# Reading a nanobody interface on PilT

## The starting design

The starting design is a nanobody directed at the twitching motility protein PilT from Pseudomonadota. All structures and binding outcomes here are computational predictions, and none comes from an assay.

Target: MITATFRFYEELNDFLARPQRRRAFSCACPPGATAKHMIEALGVPHTEVELILVNGESVSFNRPLANGDRVAVYPKFEALDIQPLLRVRERPLRVMRFIADAHLGGLAPLLRLAGFDTLYDNHYPDADIEALAVAQQRIVLTRDRELLKRRSITHGCYIRALRPREQLREVFERLDLAGSAQPFRLCLMCNAPLRRIAKEEVGTRAPDGVLQRHNLFVTCDVCQRVFWEGSHWRRMRALMDSMAAAPDQSG

Starting binder: EVQLQASGGGLVQAGGSLRLSCAASGRTISDYDTAWFRQAPGKEREFVTAIDGDGGSTSYTDSVKGRFTISRDNAKNTVYLEMNSLKPEDTAVYYCATWPSLEDVLDYDEDYYLYWGQGTQVTVSS

In silico complex, binder last:
Amino acid sequence: MITATFRFYEELNDFLARPQRRRAFSCACPPGATAKHMIEALGVPHTEVELILVNGESVSFNRPLANGDRVAVYPKFEALDIQPLLRVRERPLRVMRFIADAHLGGLAPLLRLAGFDTLYDNHYPDADIEALAVAQQRIVLTRDRELLKRRSITHGCYIRALRPREQLREVFERLDLAGSAQPFRLCLMCNAPLRRIAKEEVGTRAPDGVLQRHNLFVTCDVCQRVFWEGSHWRRMRALMDSMAAAPDQSG
Amino acid sequence: EVQLQASGGGLVQAGGSLRLSCAASGRTISDYDTAWFRQAPGKEREFVTAIDGDGGSTSYTDSVKGRFTISRDNAKNTVYLEMNSLKPEDTAVYYCATWPSLEDVLDYDEDYYLYWGQGTQVTVSS
Repeated sequence: MITATFRFYEELNDFLARPQRRRAFSCACPPGATAKHMIEALGVPHTEVELILVNGESVSFNRPLANGDRVAVYPKFEALDIQPLLRVRERPLRVMRFIADAHLGGLAPLLRLAGFDTLYDNHYPDADIEALAVAQQRIVLTRDRELLKRRSITHGCYIRALRPREQLREVFERLDLAGSAQPFRLCLMCNAPLRRIAKEEVGTRAPDGVLQRHNLFVTCDVCQRVFWEGSHWRRMRALMDSMAAAPDQSG
Repeated sequence: EVQLQASGGGLVQAGGSLRLSCAASGRTISDYDTAWFRQAPGKEREFVTAIDGDGGSTSYTDSVKGRFTISRDNAKNTVYLEMNSLKPEDTAVYYCATWPSLEDVLDYDEDYYLYWGQGTQVTVSS
């Protein structure tokens, strides 16, 4: 037997026993049990499920569960078609990508720091956000419900919080991203992939004090910035850890 | 992108006053902690003061407490630094910097803030 933690969202909770509703809970799983097996064993018909995240990665119904897996299960998103993003019956691993509207300028760099590809430009008109989201199969993050009602936007997440810290918490909890954070993968300014750079090659792109305290560096080939695990990351990690430890007690 | 424009520097006699401005574009500053740093010739950049995104918390280095006041005007998307009782040792290039607010406690470490403005020179004569 292995143990996995489950969280079901929105109307899927109507199928669960009361102690399990709207909470994370642990469940004993037979060795080799799939996500589908356990979802249906908990009372949720697979036909009601649109998206499954295991440790923050989109998976198919056939994903075998392992000890310590965190499973987040979502219903169909009303007014949005997320079929092209979903792979519950096809490929098990998918990287979530985002595009944020102009009001989420504080959220975008935090998502990039956590390793999630996030397009942002405060000058994007809604039509450009829509076109990019469709073309690149990105989840639209927005505080504007009318943007999410556009026919061609198939993947969206309405953000209620006003402060970047709470916005990040909202997205991480809704999409179960805490376990899939991969810091220092993306340039905080450019959203471009970062590459490792030898400490000897950093030169004057980092202060001497940083070079004395740190040994792991990454660089952006677009803007030439160098990054390291400084205080901005340490505080971000503490925030993400607090979200992973969020209360999961259900009766 | 966030763009910060620091201004208001100049030459002033000891005991005088100046007001520095840090005007932001591209982002609403109420989402961000904002700090002022300064760098005197031949010295390392040092923390001066910070204000959090909602204006509830401020922090000052000891040498400026009681003389400097940081404030924000969200309607103008601008953070201000009122500098009174200026001394020759306040002579420096002053920089403003921001990063999204992650907690209520303000950070004085310069590698916390990733968006930086151009500096503005403050010179205090004897």

Numbering is sequential along each chain, not by an antibody scheme. Swaps always name binder residues.

CDR3 does most of the touching. Its W99, P100 and L102 gather around target L110, while D104 and D107 pair with target R165 and R235. Its Y112 lies along the target helix bearing S231, H232 and R235. CDR1 reaches target G105, and D54 in CDR2 pairs with target R163.

## D54->Q + Y115->G

Binder D54 forms a salt bridge with target R163, and Y115 in CDR3 touches target M189. Suppose both swaps were present. Would the model predict a poorer binder?

Result: No, about as good as before. Q54 rests against target P164, and G115 only grazes target R225. Neither old contact seems essential, and the start remains the current lead.

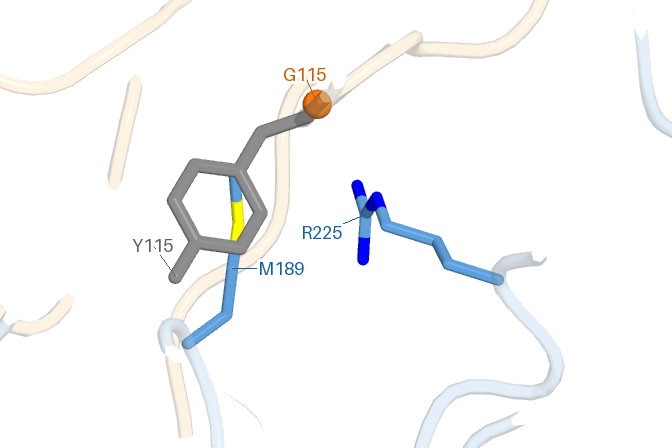
Y115->G near target M189 and R225, old binder overlaid on the new pose, with the old side chain gray, the new orange and target residues blue, as in all close-ups. In every panel, a dashed line is a polar contact in that particular model; the text counts only contacts that most of the models share.

## G26->L + P100->G + L102->E

G26 in CDR1 skims target Y120 and N122. P100 meets target G106, L110 and P164, and L102 meets target L110, R235 and M236. How do these swaps change predicted binding?

Result: They erode it, and the mutant has no reliable placement. Removing two nonpolar contacts from target L110 is a plausible cause, though no swap is isolated.

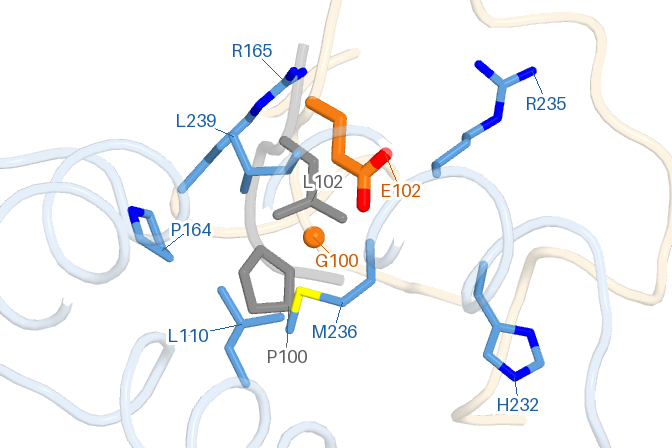
L102->E and P100->G around target L110, P164, R235 and M236.

## L102->D + E103->Y

L102 sits at that same site, and neighboring E103 leans on target R235. Does this pair improve or worsen modelled binding?

Result: It worsens it greatly, leaving no trustworthy pose. Aspartate may be ill suited to the greasy target L110 and M236, but tyrosine could share the blame.

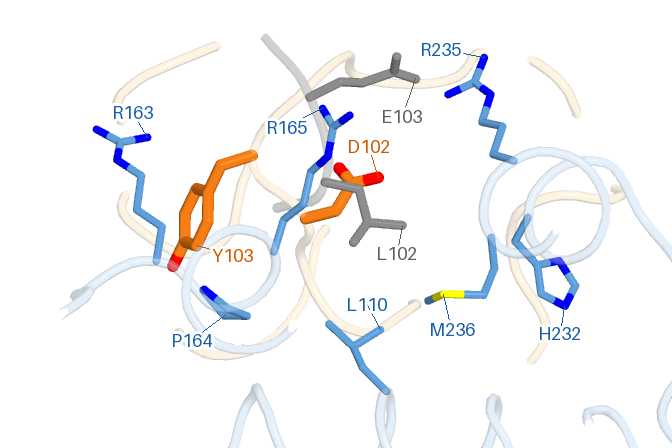
L102->D and E103->Y near target L110, R165, R235 and M236.

## Y112->H

Y112 in CDR3 covers target S231, H232 and R235. Is histidine predicted to hurt the interaction?

Result: Yes, it likely hurts it, and the pose becomes uncertain. The smaller, more polar ring presumably covers this helix less well.

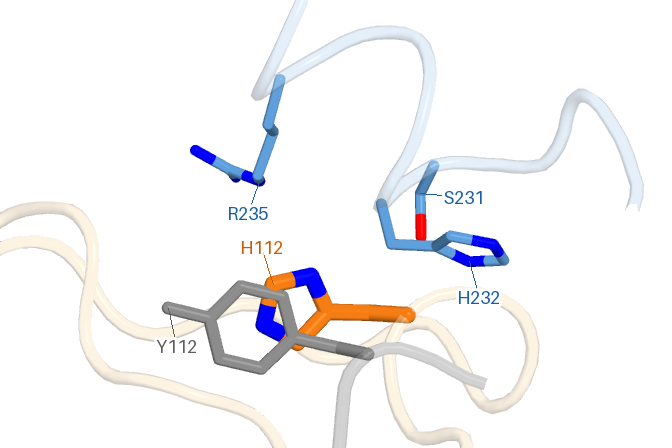
Y112->H beside target S231, H232 and R235.

## P100->I

P100 in CDR3 nestles among target G106, L110 and P164. Does the isoleucine mutant lose or gain predicted affinity?

Result: It gains affinity in the model and becomes the current lead. I100 keeps all three contacts and adds target P109. A branched hydrocarbon probably fills this nonpolar patch better.

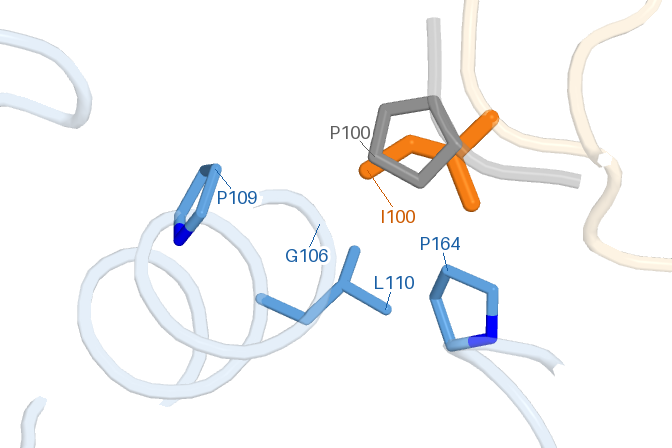
P100->I among target G106, P109, L110 and P164.

## L106->I

L106 in CDR3 has no lasting contact with the target. Is this mutant computed to bind more tightly than the current lead?

Result: No, predicted binding is essentially unchanged, and the swap is not kept. I106 also stays clear of the target, so its shape probably matters little.

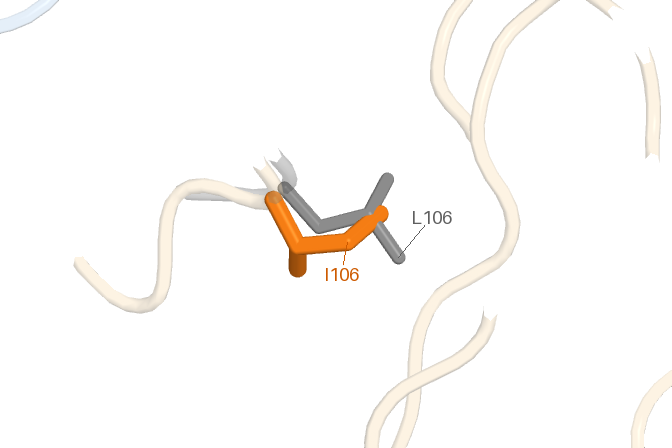
L106->I, with no target residue close enough to draw.

## W99->A + L114->Y

In CDR3, W99 touches target L188 and L114 touches target H232. With both swaps, would we expect a poorer binder?

Result: No, a better one is predicted, and it becomes the current lead. The pose shifts, bringing A99 to target H232. Y114 lies against target F227, W228 and H232 and hydrogen bonds to the backbone of W228 and W233. Tyrosine may anchor a pose that the smaller alanine permits, but their shares are unknown.

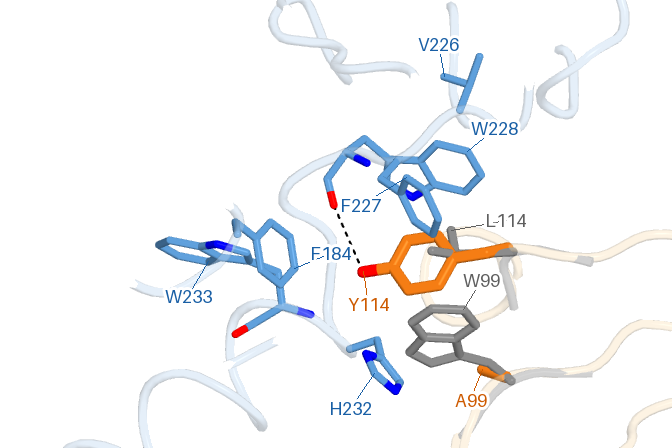
L114->Y and W99->A near target F227, W228, H232 and W233, old binder overlaid on the new pose.

## V105->G + L106->V + Y108->E

In CDR3, the V105 backbone hydrogen bonds to target R235, L106 brushes that arginine, and Y108 has no regular partner. What happens to predicted binding?

Result: It stays about as is, so the current lead stands. G105 loses the bond, V106 still brushes R235, and E108 remains free. These side chains seem to contribute little.

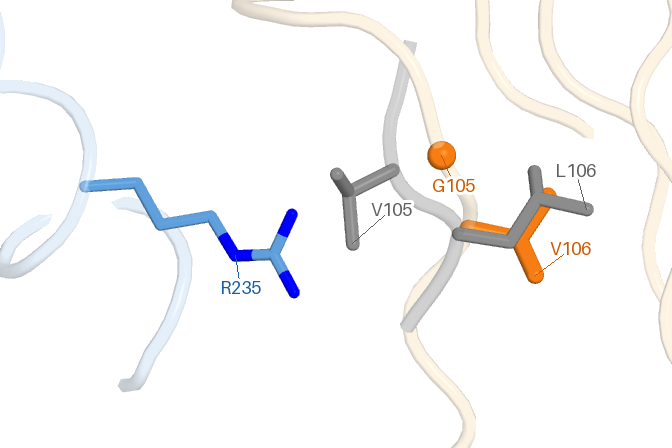
L106->V and V105->G near target R235.

## L106->A + Y115->R

L106 is at the fringe of target R235, while Y115 now spans target L188, M189, R225 and F227. Do the swaps improve or worsen computed binding?

Result: They worsen it. A106 remains peripheral, while R115 keeps only target R225, placing two positive charges together. Repulsion is the likely cost, since glycine at 115 was tolerated in an earlier combination.

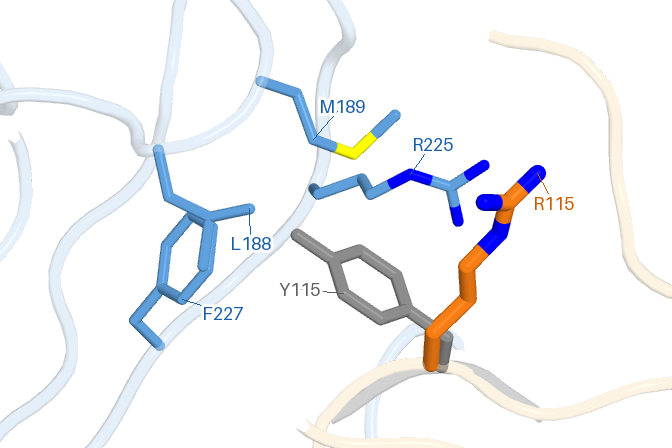
Y115->R near target L188, M189, R225 and F227.

## E110->Y + Y114->E

E110 in CDR3 hydrogen bonds to the backbone of target G209. Y114 sits against target F227, W228 and H232. Is this pair expected to hurt the interaction?

Result: Yes, the predicted damage is large. Y110 contacts target G209, V210 and R213. E114 retains F227 and H232 but loses the backbone bonds to W228 and W233. Losing the aromatic anchor may outweigh the added contacts.

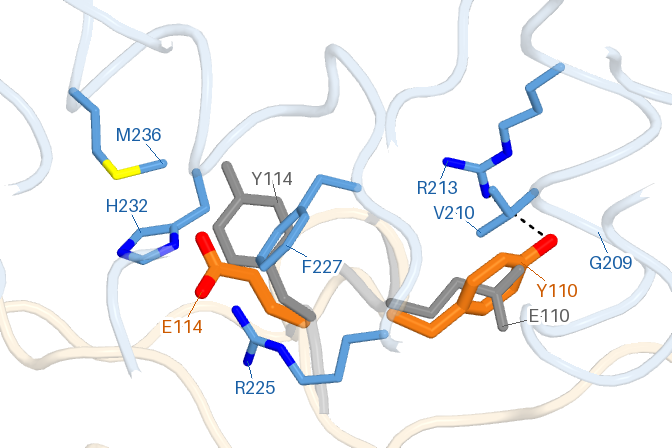
Y114->E and E110->Y near target G209, R213, F227 and H232, old binder overlaid on the new pose.

## R27->S + Y32->F + Y115->D

In CDR1, R27 touches target M189, and Y32 just reaches target L188 and M189. Y115 contacts both, along with target R225 and F227. Does the mutant lose or gain predicted affinity?

Result: Neither, so the swaps are set aside. S27 largely lets go of M189, F32 settles against it, and D115 forms a salt bridge with R225. Favorable charge may offset the lost ring.

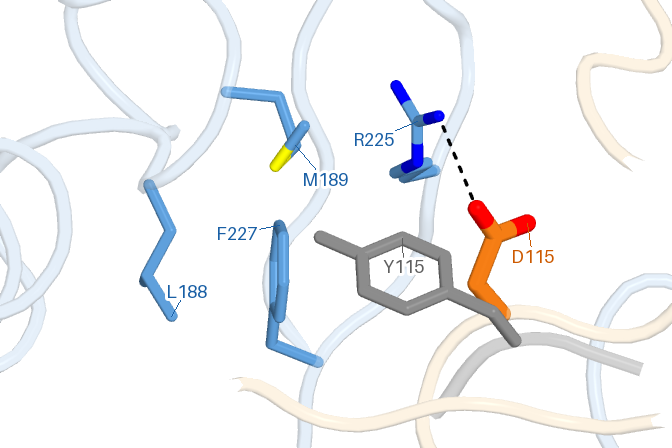
Y115->D near target L188, M189, R225 and F227.

## D111->H

D111 in CDR3 pairs with target R213, touches G230, and hydrogen bonds to H214, W228 and S231. Is the histidine mutant modelled to bind more tightly?

Result: No, predicted binding is far weaker, with no dependable pose. A bulkier, mostly neutral ring probably cannot sustain the network built around the small carboxylate.

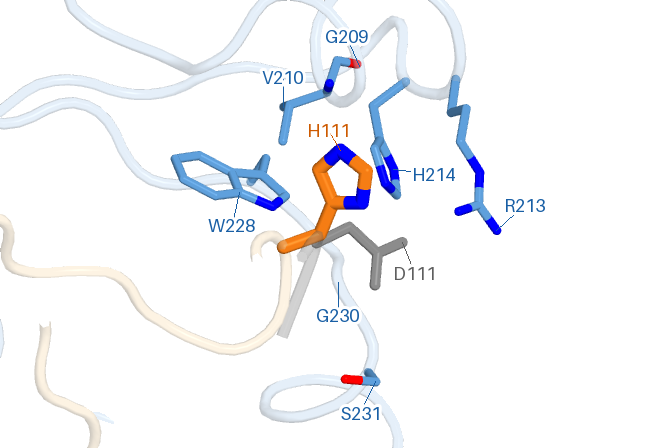
D111->H among target R213, H214, W228 and S231.

## D104->L + L106->V + Y112->N

D104 now pairs with target R163, L106 skirts target R235, and Y112 covers target S231, H232 and R235. Would these swaps make a poorer binder in the model?

Result: Yes, a much poorer one, which cannot be placed with confidence. Losing tyrosine at 112 already hurt on its own, and removing the salt bridge may compound that.

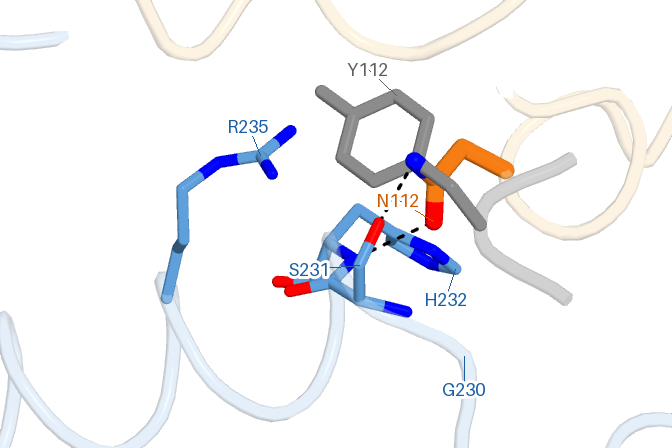
Y112->N beside target S231, H232 and R235.

## Y32->F + G55->A + Y114->L

Y32 grazes target L188 and M189, G55 in CDR2 has no stable contact, and Y114 grips target F227, W228 and H232. How does predicted binding respond?

Result: It erodes sharply. F32 meets M189 and A55 stays free. L114 keeps F227 and bonds to target R225 through its backbone, but loses W228, H232 and W233. Suspicion again falls on removing Y114, without proof.

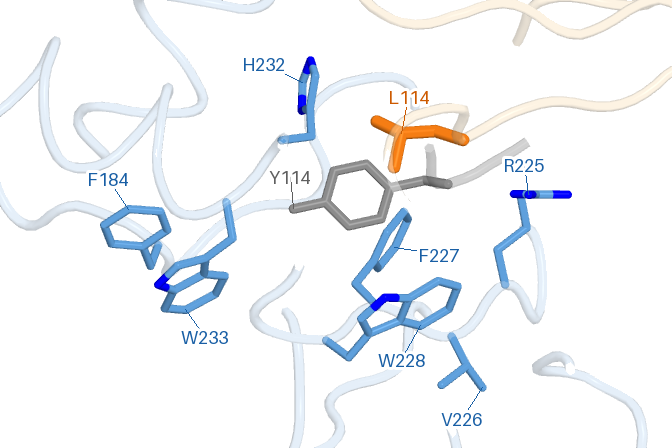
Y114->L near target R225, F227, W228 and H232.

## G55->W + L102->N

G55 stands clear of the target, while L102 now lies against target H232, R235 and M236. Does this pair improve or worsen predicted binding?

Result: It worsens it greatly. W55 reaches target R163, and N102 hydrogen bonds to target R165 and H232 while keeping M236. Those new bonds may not replace leucine's nonpolar surface, although tryptophan could also be responsible.

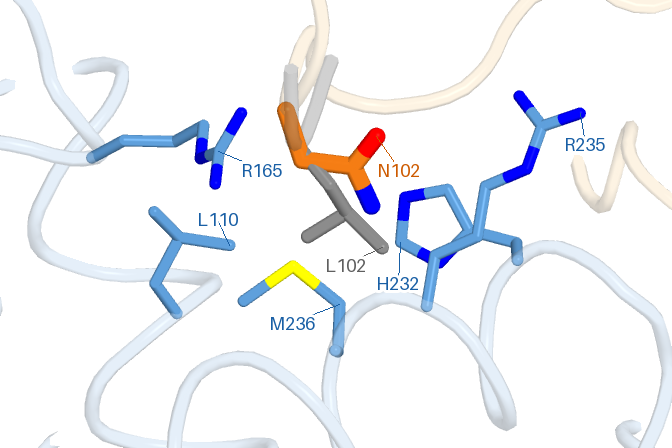
L102->N near target R165, H232, R235 and M236.

## V105->D + E110->F

The V105 backbone bonds to target R235, and E110 bonds to the backbone of target G209. Are the swaps likely to hurt the computed interaction?

Result: Yes, they plainly do. D105 keeps its bond, and F110 touches target G209, V210 and R213 without the bond to G209. As with tyrosine here, a ring may be a poor trade for an acid near R213.

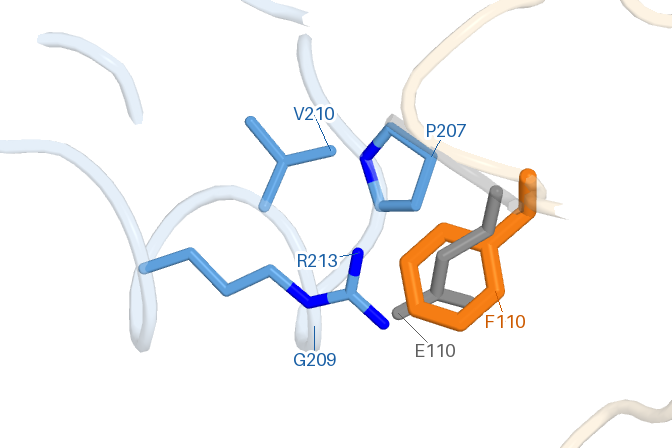
E110->F near target G209, V210 and R213.

## Y32->W + S57->T + V105->G

Y32 lightly touches target L188 and M189, S57 in CDR2 has no consistent partner, and the V105 backbone bonds to target R235. Does this mutant lose or gain predicted affinity?

Result: It gains affinity in the model and becomes the current lead. W32 rests on both L188 and M189, T57 stays free, and G105 keeps its bond. Nearby, the backbone of binder D104 also engages R235. The larger ring and a more flexible loop could both help.

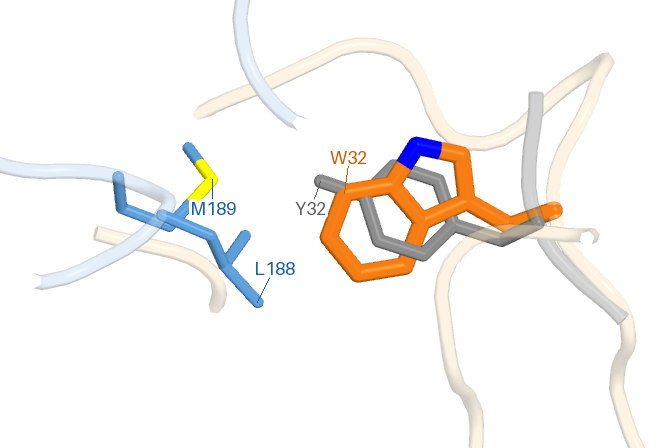
Y32->W beside target L188 and M189.

## What this target wants

The best design overall carries Y32->W + S57->T + W99->A + P100->I + V105->G + L114->Y. It is predicted to bind far better than the start, with a confidently modelled interface.

Final binder: EVQLQASGGGLVQAGGSLRLSCAASGRTISDWDTAWFRQAPGKEREFVTAIDGDGGTTSYTDSVKGRFTISRDNAKNTVYLEMNSLKPEDTAVYYCATAISLEDGLDYDEDYYYYWGQGTQVTVSS

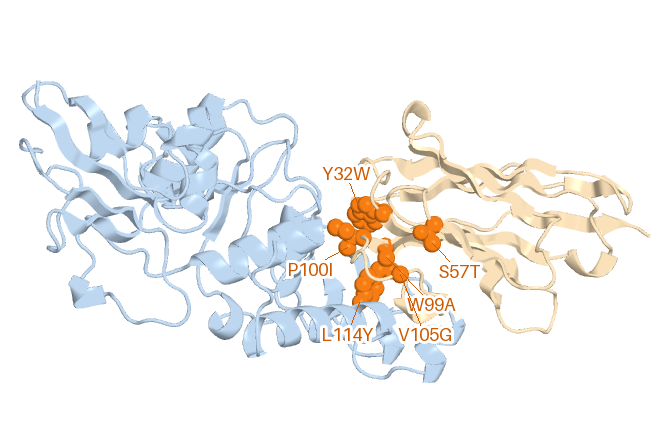
The final complex, target pale blue and binder pale orange, with side chains that differ from the start as orange spheres.

The predictions favor a CDR3 that combines nonpolar and aromatic contacts with well-placed acids. Single swaps give the firmest evidence: isoleucine at 100 for target P109 and L110, aspartate at 111 for target R213 and its neighbors, and tyrosine at 112 for target S231 and H232.

Combined swaps suggest leucine at 102 near target M236, tyrosine at 114 against target F227, W228 and H232, and tryptophan at 32 over target L188 and M189. They also support keeping acids at 104, which finally pairs with target R165 and R235, and at 110. Position 106 appears forgiving.

The predictions argue against polar residues at 102, rings at 110, positive charge at 115 beside target R225, and giving up D111, Y112 or Y114.